Student: Which surface of the target does this minibinder cover?

Tutor: A helix and its neighbouring strands and loops, on 50S ribosomal protein L11 methyltransferase from Bacteroidales, or possibly one domain of it. All structures and binding effects here are computed, not measured.

Student: The target sequence is: MAVKVYVISDPLAINFLVDDDIDGFKEYLESDEYLDFGEPEVFETEEQALAFCAGIGYGADESTTPERYPLRSCEESDLPFIEAIENC

The 92-residue binder starts as: MSEEDKNLFLELGFENVELLKELVKTGDESLIEKIKKVEDKMGEITYRFSTILDVKMLLKKHGDKEVAKAILLELGVEEEDFDDAYDFVINN

Predicted complex (target, then binder):
Amino acid sequence: MAVKVYVISDPLAINFLVDDDIDGFKEYLESDEYLDFGEPEVFETEEQALAFCAGIGYGADESTTPERYPLRSCEESDLPFIEAIENC
Amino acid sequence: MSEEDKNLFLELGFENVELLKELVKTGDESLIEKIKKVEDKMGEITYRFSTILDVKMLLKKHGDKEVAKAILLELGVEEEDFDDAYDFVINN
Repeated sequence: MAVKVYVISDPLAINFLVDDDIDGFKEYLESDEYLDFGEPEVFETEEQALAFCAGIGYGADESTTPERYPLRSCEESDLPFIEAIENC
Repeated sequence: MSEEDKNLFLELGFENVELLKELVKTGDESLIEKIKKVEDKMGEITYRFSTILDVKMLLKKHGDKEVAKAILLELGVEEEDFDDAYDFVINN
């Protein structure tokens, strides 16, 4: 089963992802501040995708905002954000 | 990210996990240096990937290669590494 991973590096977008704010995220995607996130990385298996996400160090310690935030097509909680990106 | 880097990164990640398991199992402190080497190689790949992402974003924001370059060089990206990332972005 193929898995897509969008690696989000836009700090404004990441704030919505950290807060689990789908409504704010959707409004951001319609705004003039939104810069295209590019193509997802695609993996043949869930195991590969999850290993990739673990390795890119998407989470910072409590004192910093992450520099990279992965959205994984195999993760149910990420699906609303992925759908918003793909319908944008 | 290049397909070559993606495949190598996954291979290193699996190796890293196996080395960590062996360290816990045996307490063999010589494994610590092996683990550090694997993690350093993974870090080089993530540095290249992050540089590509930064170049894409800065080009969209400023529309100027030299502005993007100046910003990333100030942040500590080596000139050669910027050039490689830029070439990847414009060809992919």

Each variant is built on the best binder so far, the reference, and compared with it. How does binding shift with F9Y?

Tutor: Downward, in the prediction. The substitution adds a hydroxyl to a ring in the binder's first helix. Neither version settles into a reliable pose, so contacts cannot explain the drop.

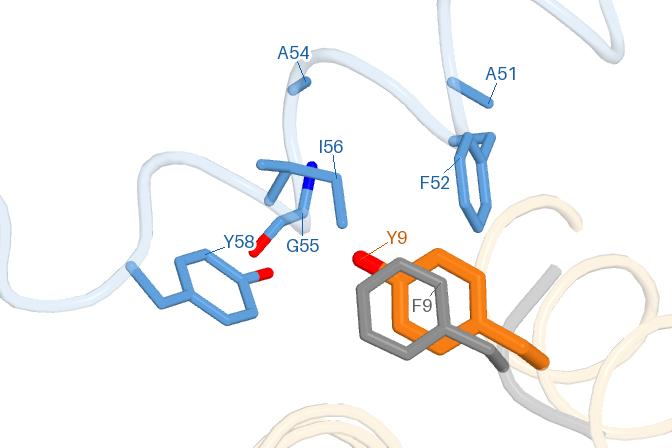
F9Y near target F52, G55 and I56, with the old side chain gray, the new one orange and target residues blue. These views use one predicted model apiece and draw its polar contacts as dashes; a bond that most other predictions lack is treated as absent in the text.

Student: Would T46M bind less well than the reference?

Tutor: No, it is predicted to bind better, and becomes the reference. Where threonine gave no dependable pose, methionine in the binder's second helix rests against target F52 and I56. A longer, flexible, nonpolar side chain probably suits this greasy patch.

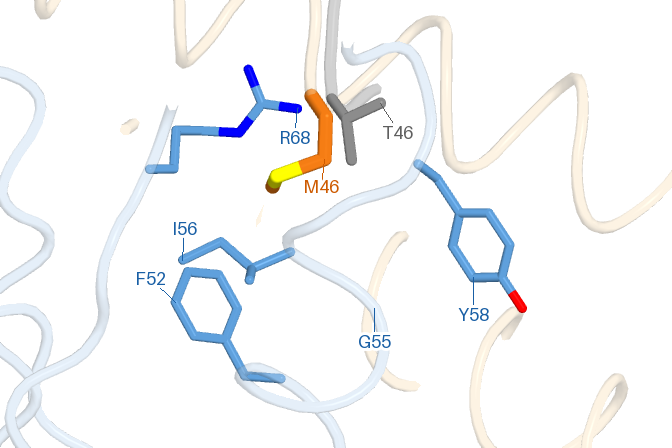
T46M beside target F52, I56 and R68.

Student: How would binding shift with I90V?

Tutor: It would probably stay about the same, so I90 remains. In the binder's fourth helix, neither isoleucine nor the smaller valine makes lasting contact with the target.

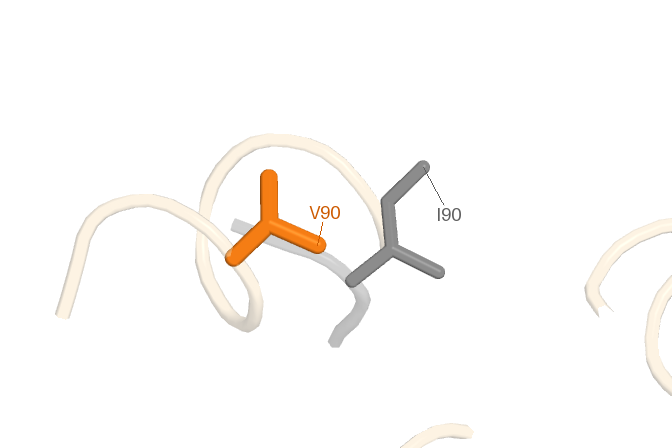
I90V, with no target residue close enough to draw.

Student: How do you rate S50Q?

Tutor: Beneficial, most likely, and it is carried forward. Serine in the binder's second helix already hydrogen-bonds to target R68. Glutamine keeps that bond and also lies against the arginine, so its extra length seems to add packing without sacrificing polarity.

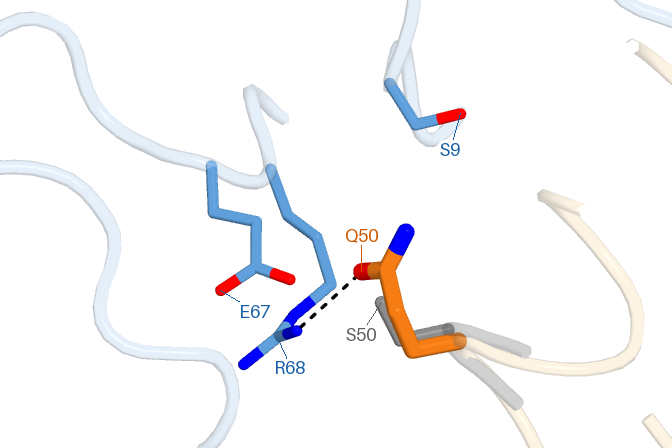
S50Q with target S9, E67 and R68.

Student: Does L10E with F14H reduce the binder's hold?

Tutor: Yes, the predicted hold is greatly reduced. In the binder's first helix, L10 nestles among target F43, Q48, A51 and F52, while F14 covers target A51. The variant has no reliable pose. Charge and polarity probably suit this largely nonpolar surface poorly, though neither substitution can be blamed individually.

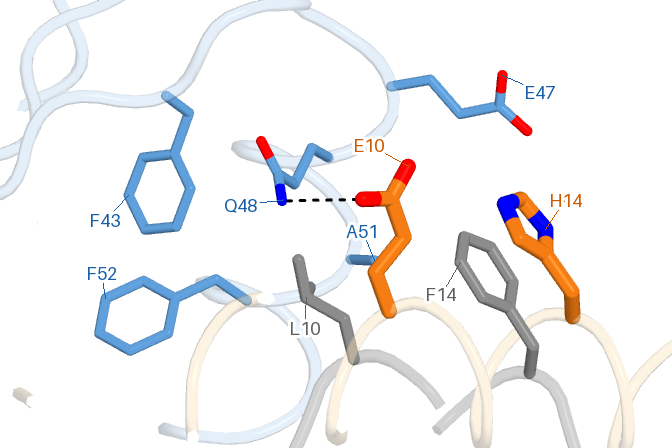
L10E and F14H with target F43, A51 and F52.

Student: What's the verdict on I90V in the current reference?

Tutor: Neutral, with predicted binding about unchanged. Binder M46 picks up contact with target R68, but binder position 90 still has no steady partner, and the substitution is left behind.

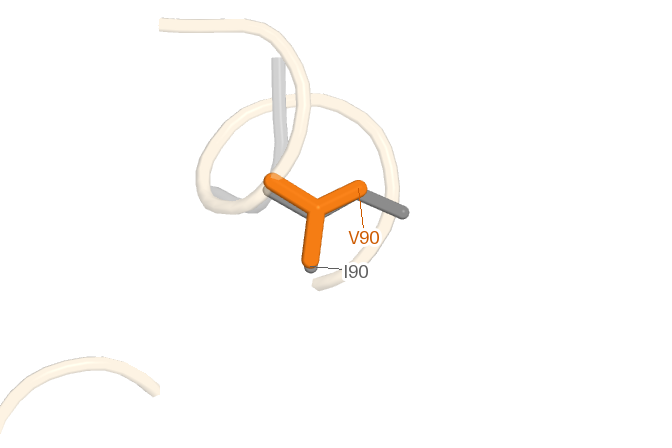
I90V, with no target residue within drawing range.

Student: How does binding shift with V55I plus H62Y?

Tutor: Upward, by prediction, and both join the reference. Neither position in the binder's second helix steadily touches the target, before or after. Elsewhere, binder Q50 gains a hydrogen bond to target S9, binder M46 meets target R68, and binder K60 meets target L35. The effect may be indirect, through how the helix sits, and cannot be credited to either substitution alone.

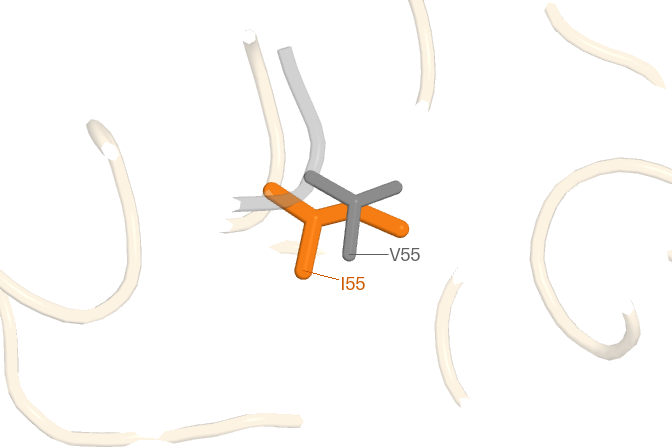
V55I, with no target residue near enough to show.

Student: Would L10F with M46H bind less well?

Tutor: Yes, far less well in the model, with no dependable pose. Binder L10 had fitted against target F43, Q48, A51 and F52, and binder M46 against target I56, Y58 and R68. Rigid rings may fit these sites poorly, but their effects cannot be separated here.

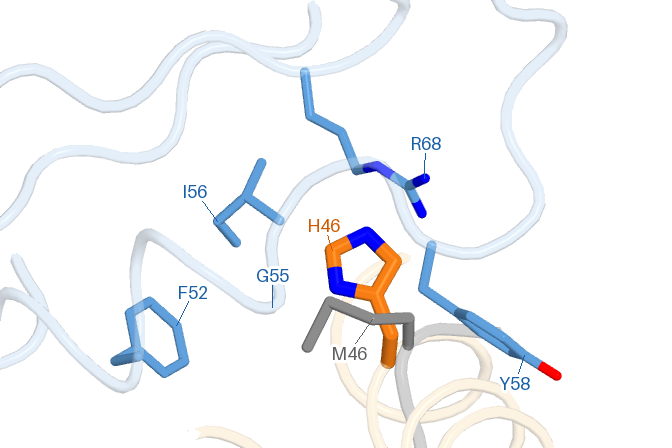
M46H among target I56, Y58 and R68.

Student: What would happen to binding with M57V?

Tutor: It would likely weaken sharply. Methionine in the binder's second helix spans target loop residues S9, D10 and L35. Valine only grazes L35, and binder Q50 loses its bond to target S9. Reach seems to matter here, beyond simply being nonpolar.

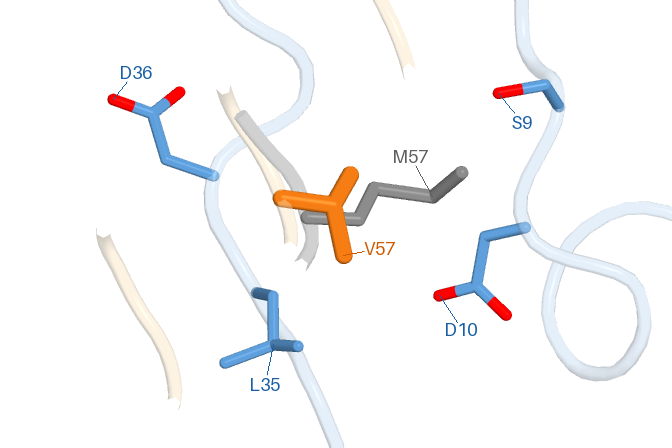
M57V facing target S9, D10 and L35.

Student: How do you rate L10Y?

Tutor: Very harmful, most likely. Binder L10's packing against target F43, Q48, A51 and F52 gives way to an uncertain pose. This substitution comes alone, so position 10 itself is sensitive. Together with the glutamate and phenylalanine variants, it suggests a site suited to leucine's size and nonpolar character.

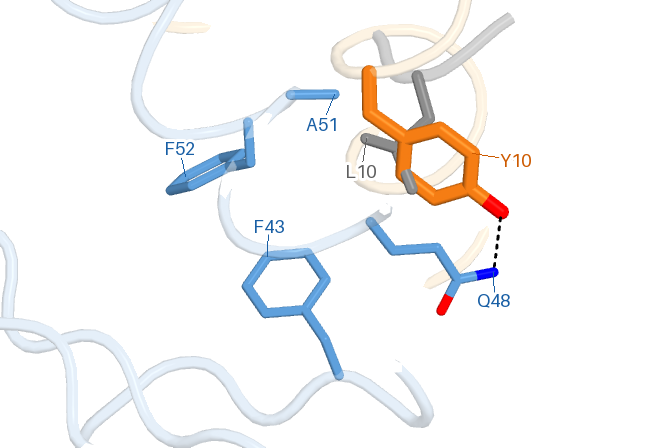
L10Y with target F43, Q48, A51 and F52.

Student: Does L53P loosen the hold?

Tutor: Yes, drastically, according to the prediction. Binder L53 lies against target S9, and with proline no clear pose emerges. Proline lacks the backbone hydrogen that helical bonding needs, so it may distort the second helix as well as remove that contact.

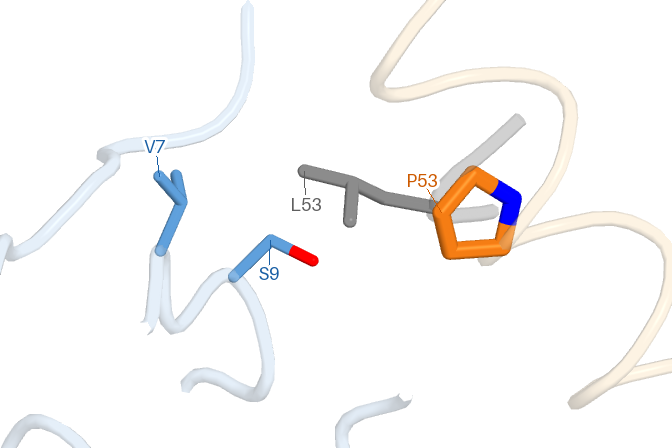
L53P near target V7 and S9.

Student: What's the verdict on E39D with L53W?

Tutor: Unfavourable, with much weaker predicted binding and no settled pose. Binder E39 had packed against and hydrogen-bonded to target Y58, while binder L53 touched target S9. Aspartate may fall short, or tryptophan may crowd the interface; the pair leaves this open.

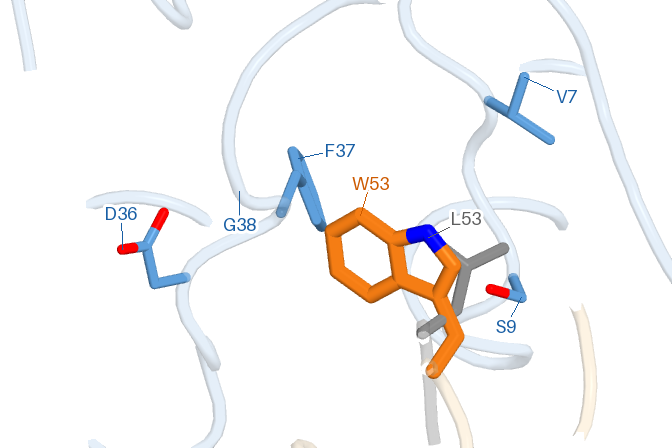
L53W near target V7, S9 and D36.

Student: How does binding shift with E39K?

Tutor: Downward, as modelled. Lysine in the binder's second helix still leans on target Y58 but loses the hydrogen bond, plausibly because it cannot accept one as glutamate does. Binder Q50 and L53 also lose their contacts with target S9.

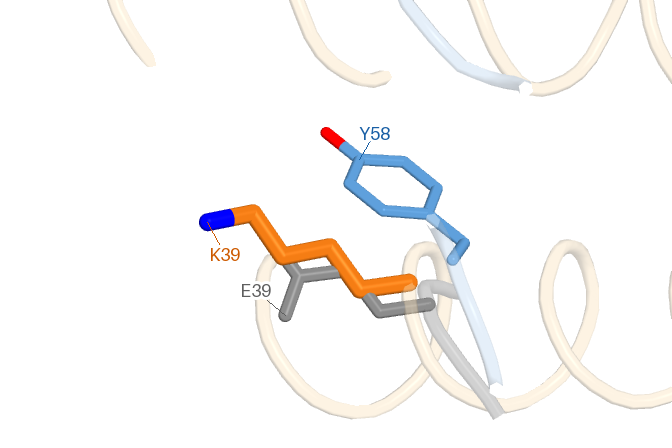
E39K next to target Y58.

Student: Would F9Y with E39I bind less well?

Tutor: Yes, far less well by prediction, and the pose becomes uncertain. Binder F9 had covered target F52 and G55, where a hydroxyl may be unwelcome. Isoleucine cannot reproduce binder E39's hydrogen bond to target Y58. Either or both could be responsible.

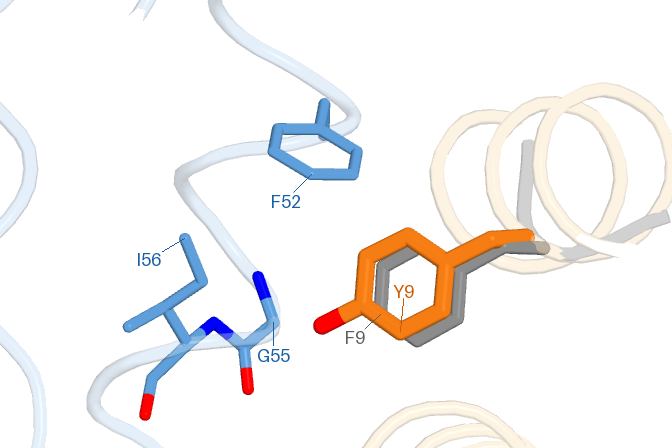
F9Y against target F52, G55 and I56.

Student: How would binding respond to M46F?

Tutor: It would likely weaken greatly. Binder M46 fits against target I56, Y58 and R68, whereas phenylalanine yields no reliable pose. Given the threonine and histidine results, this site appears to prefer a long, flexible chain over a short one or a ring.

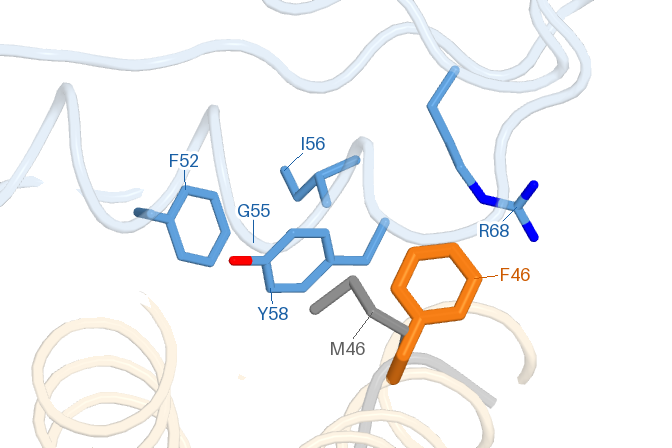
M46F with target I56, Y58 and R68.

Student: How do you rate F49H?

Tutor: Strongly harmful, most likely. F49, in the binder's second helix, presses on target V7, E41 and F52. The smaller, more polar histidine merely brushes V7 and E41. Binder L53 moves from target S9 to V7, and binder M57 also leaves S9. A new salt bridge from binder K60 to target D36 apparently cannot repay the lost packing.

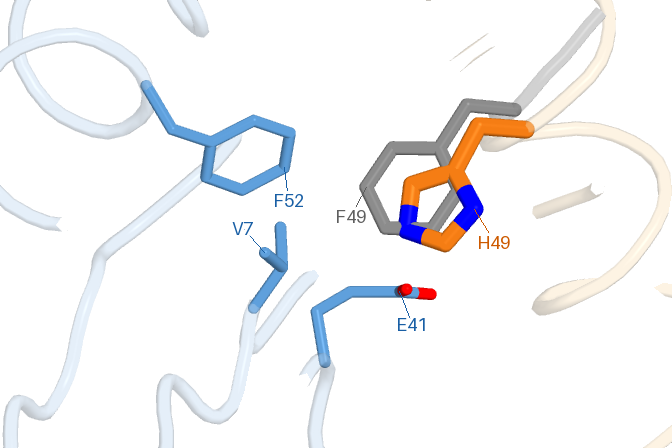
F49H with target V7, E41 and F52.

Student: Does G13V reduce the hold?

Tutor: No, the predicted hold becomes firmer, and this becomes the reference. Glycine in the binder's first helix made no steady contact, while valine rests on target A51, probably filling a gap. Binder F9 gains target I56 and binder F14 gains target E47, although binder N16 loses a hydrogen bond to target Y58.

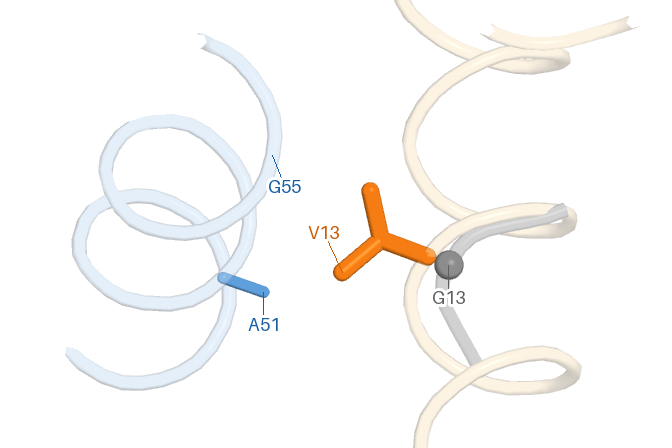
G13V beside target A51 and G55.

Student: What's the verdict on F9L with M57S?

Tutor: Unfavourable, with far weaker computed binding. At binder position 9, leucine keeps target F52 and G55 but loses I56. At binder position 57, serine gives up target S9 and D10 and scarcely reaches L35. Binder Q50 and L53 lose target S9, and binder K56 loses target D36, though binder K60 forms a salt bridge with it. This echoes M57V, but F9L's share is unknown.

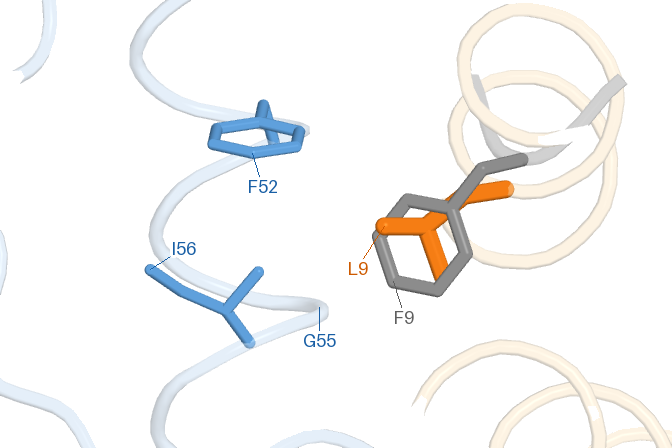
F9L with target F52, G55 and I56.

Student: Which design comes out best overall?

Tutor: The one carrying G13V, T46M, S50Q, V55I and H62Y. It is predicted to bind far better than the start, with a confidently modelled interface.

Its sequence is: MSEEDKNLFLELVFENVELLKELVKTGDESLIEKIKKVEDKMGEIMYRFQTILDIKMLLKKYGDKEVAKAILLELGVEEEDFDDAYDFVINN

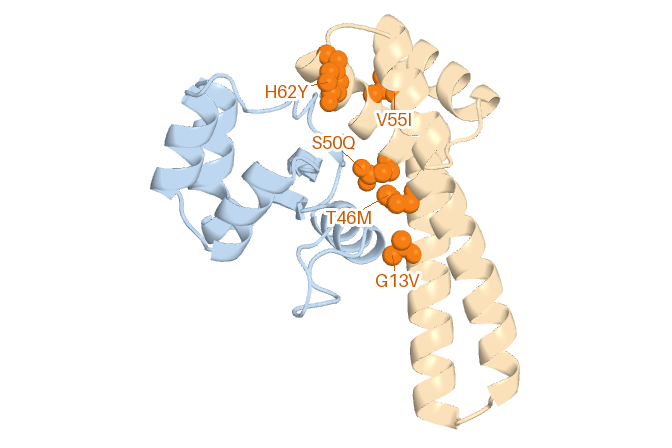
The final complex, with the target pale blue, the binder pale orange and side chains differing from the start as orange spheres.

Student: What does this target want from a binder?

Tutor: The predictions favor closely fitted nonpolar side chains over the target's helix around A51, F52 and I56. The binder's first helix supplies aromatic F9 and F14, leucine at 10 and a compact valine at 13. Its second helix supplies flexible M46 against target I56 and R68, and aromatic F49 against target V7 and F52. Binder L53 and the long M57 extend that packing to the target's loops at S9, D10 and L35.

Polar contacts border this core. Binder Q50 hydrogen-bonds to target S9 and R68, while binder K6 pairs with target E41 and binder K60 bonds to the backbone of target Y34, though neither lysine is tested by substitution. Glutamate is favored over lysine at binder position 39, although its bond to target Y58 is not among the final contacts.

In the binder, the predictions argue against tyrosine at 9 or 10, rings at 46, histidine at 49, proline at 53 and short side chains at 57. Being nonpolar is not enough: each side chain seems to need the length and shape that suit its site.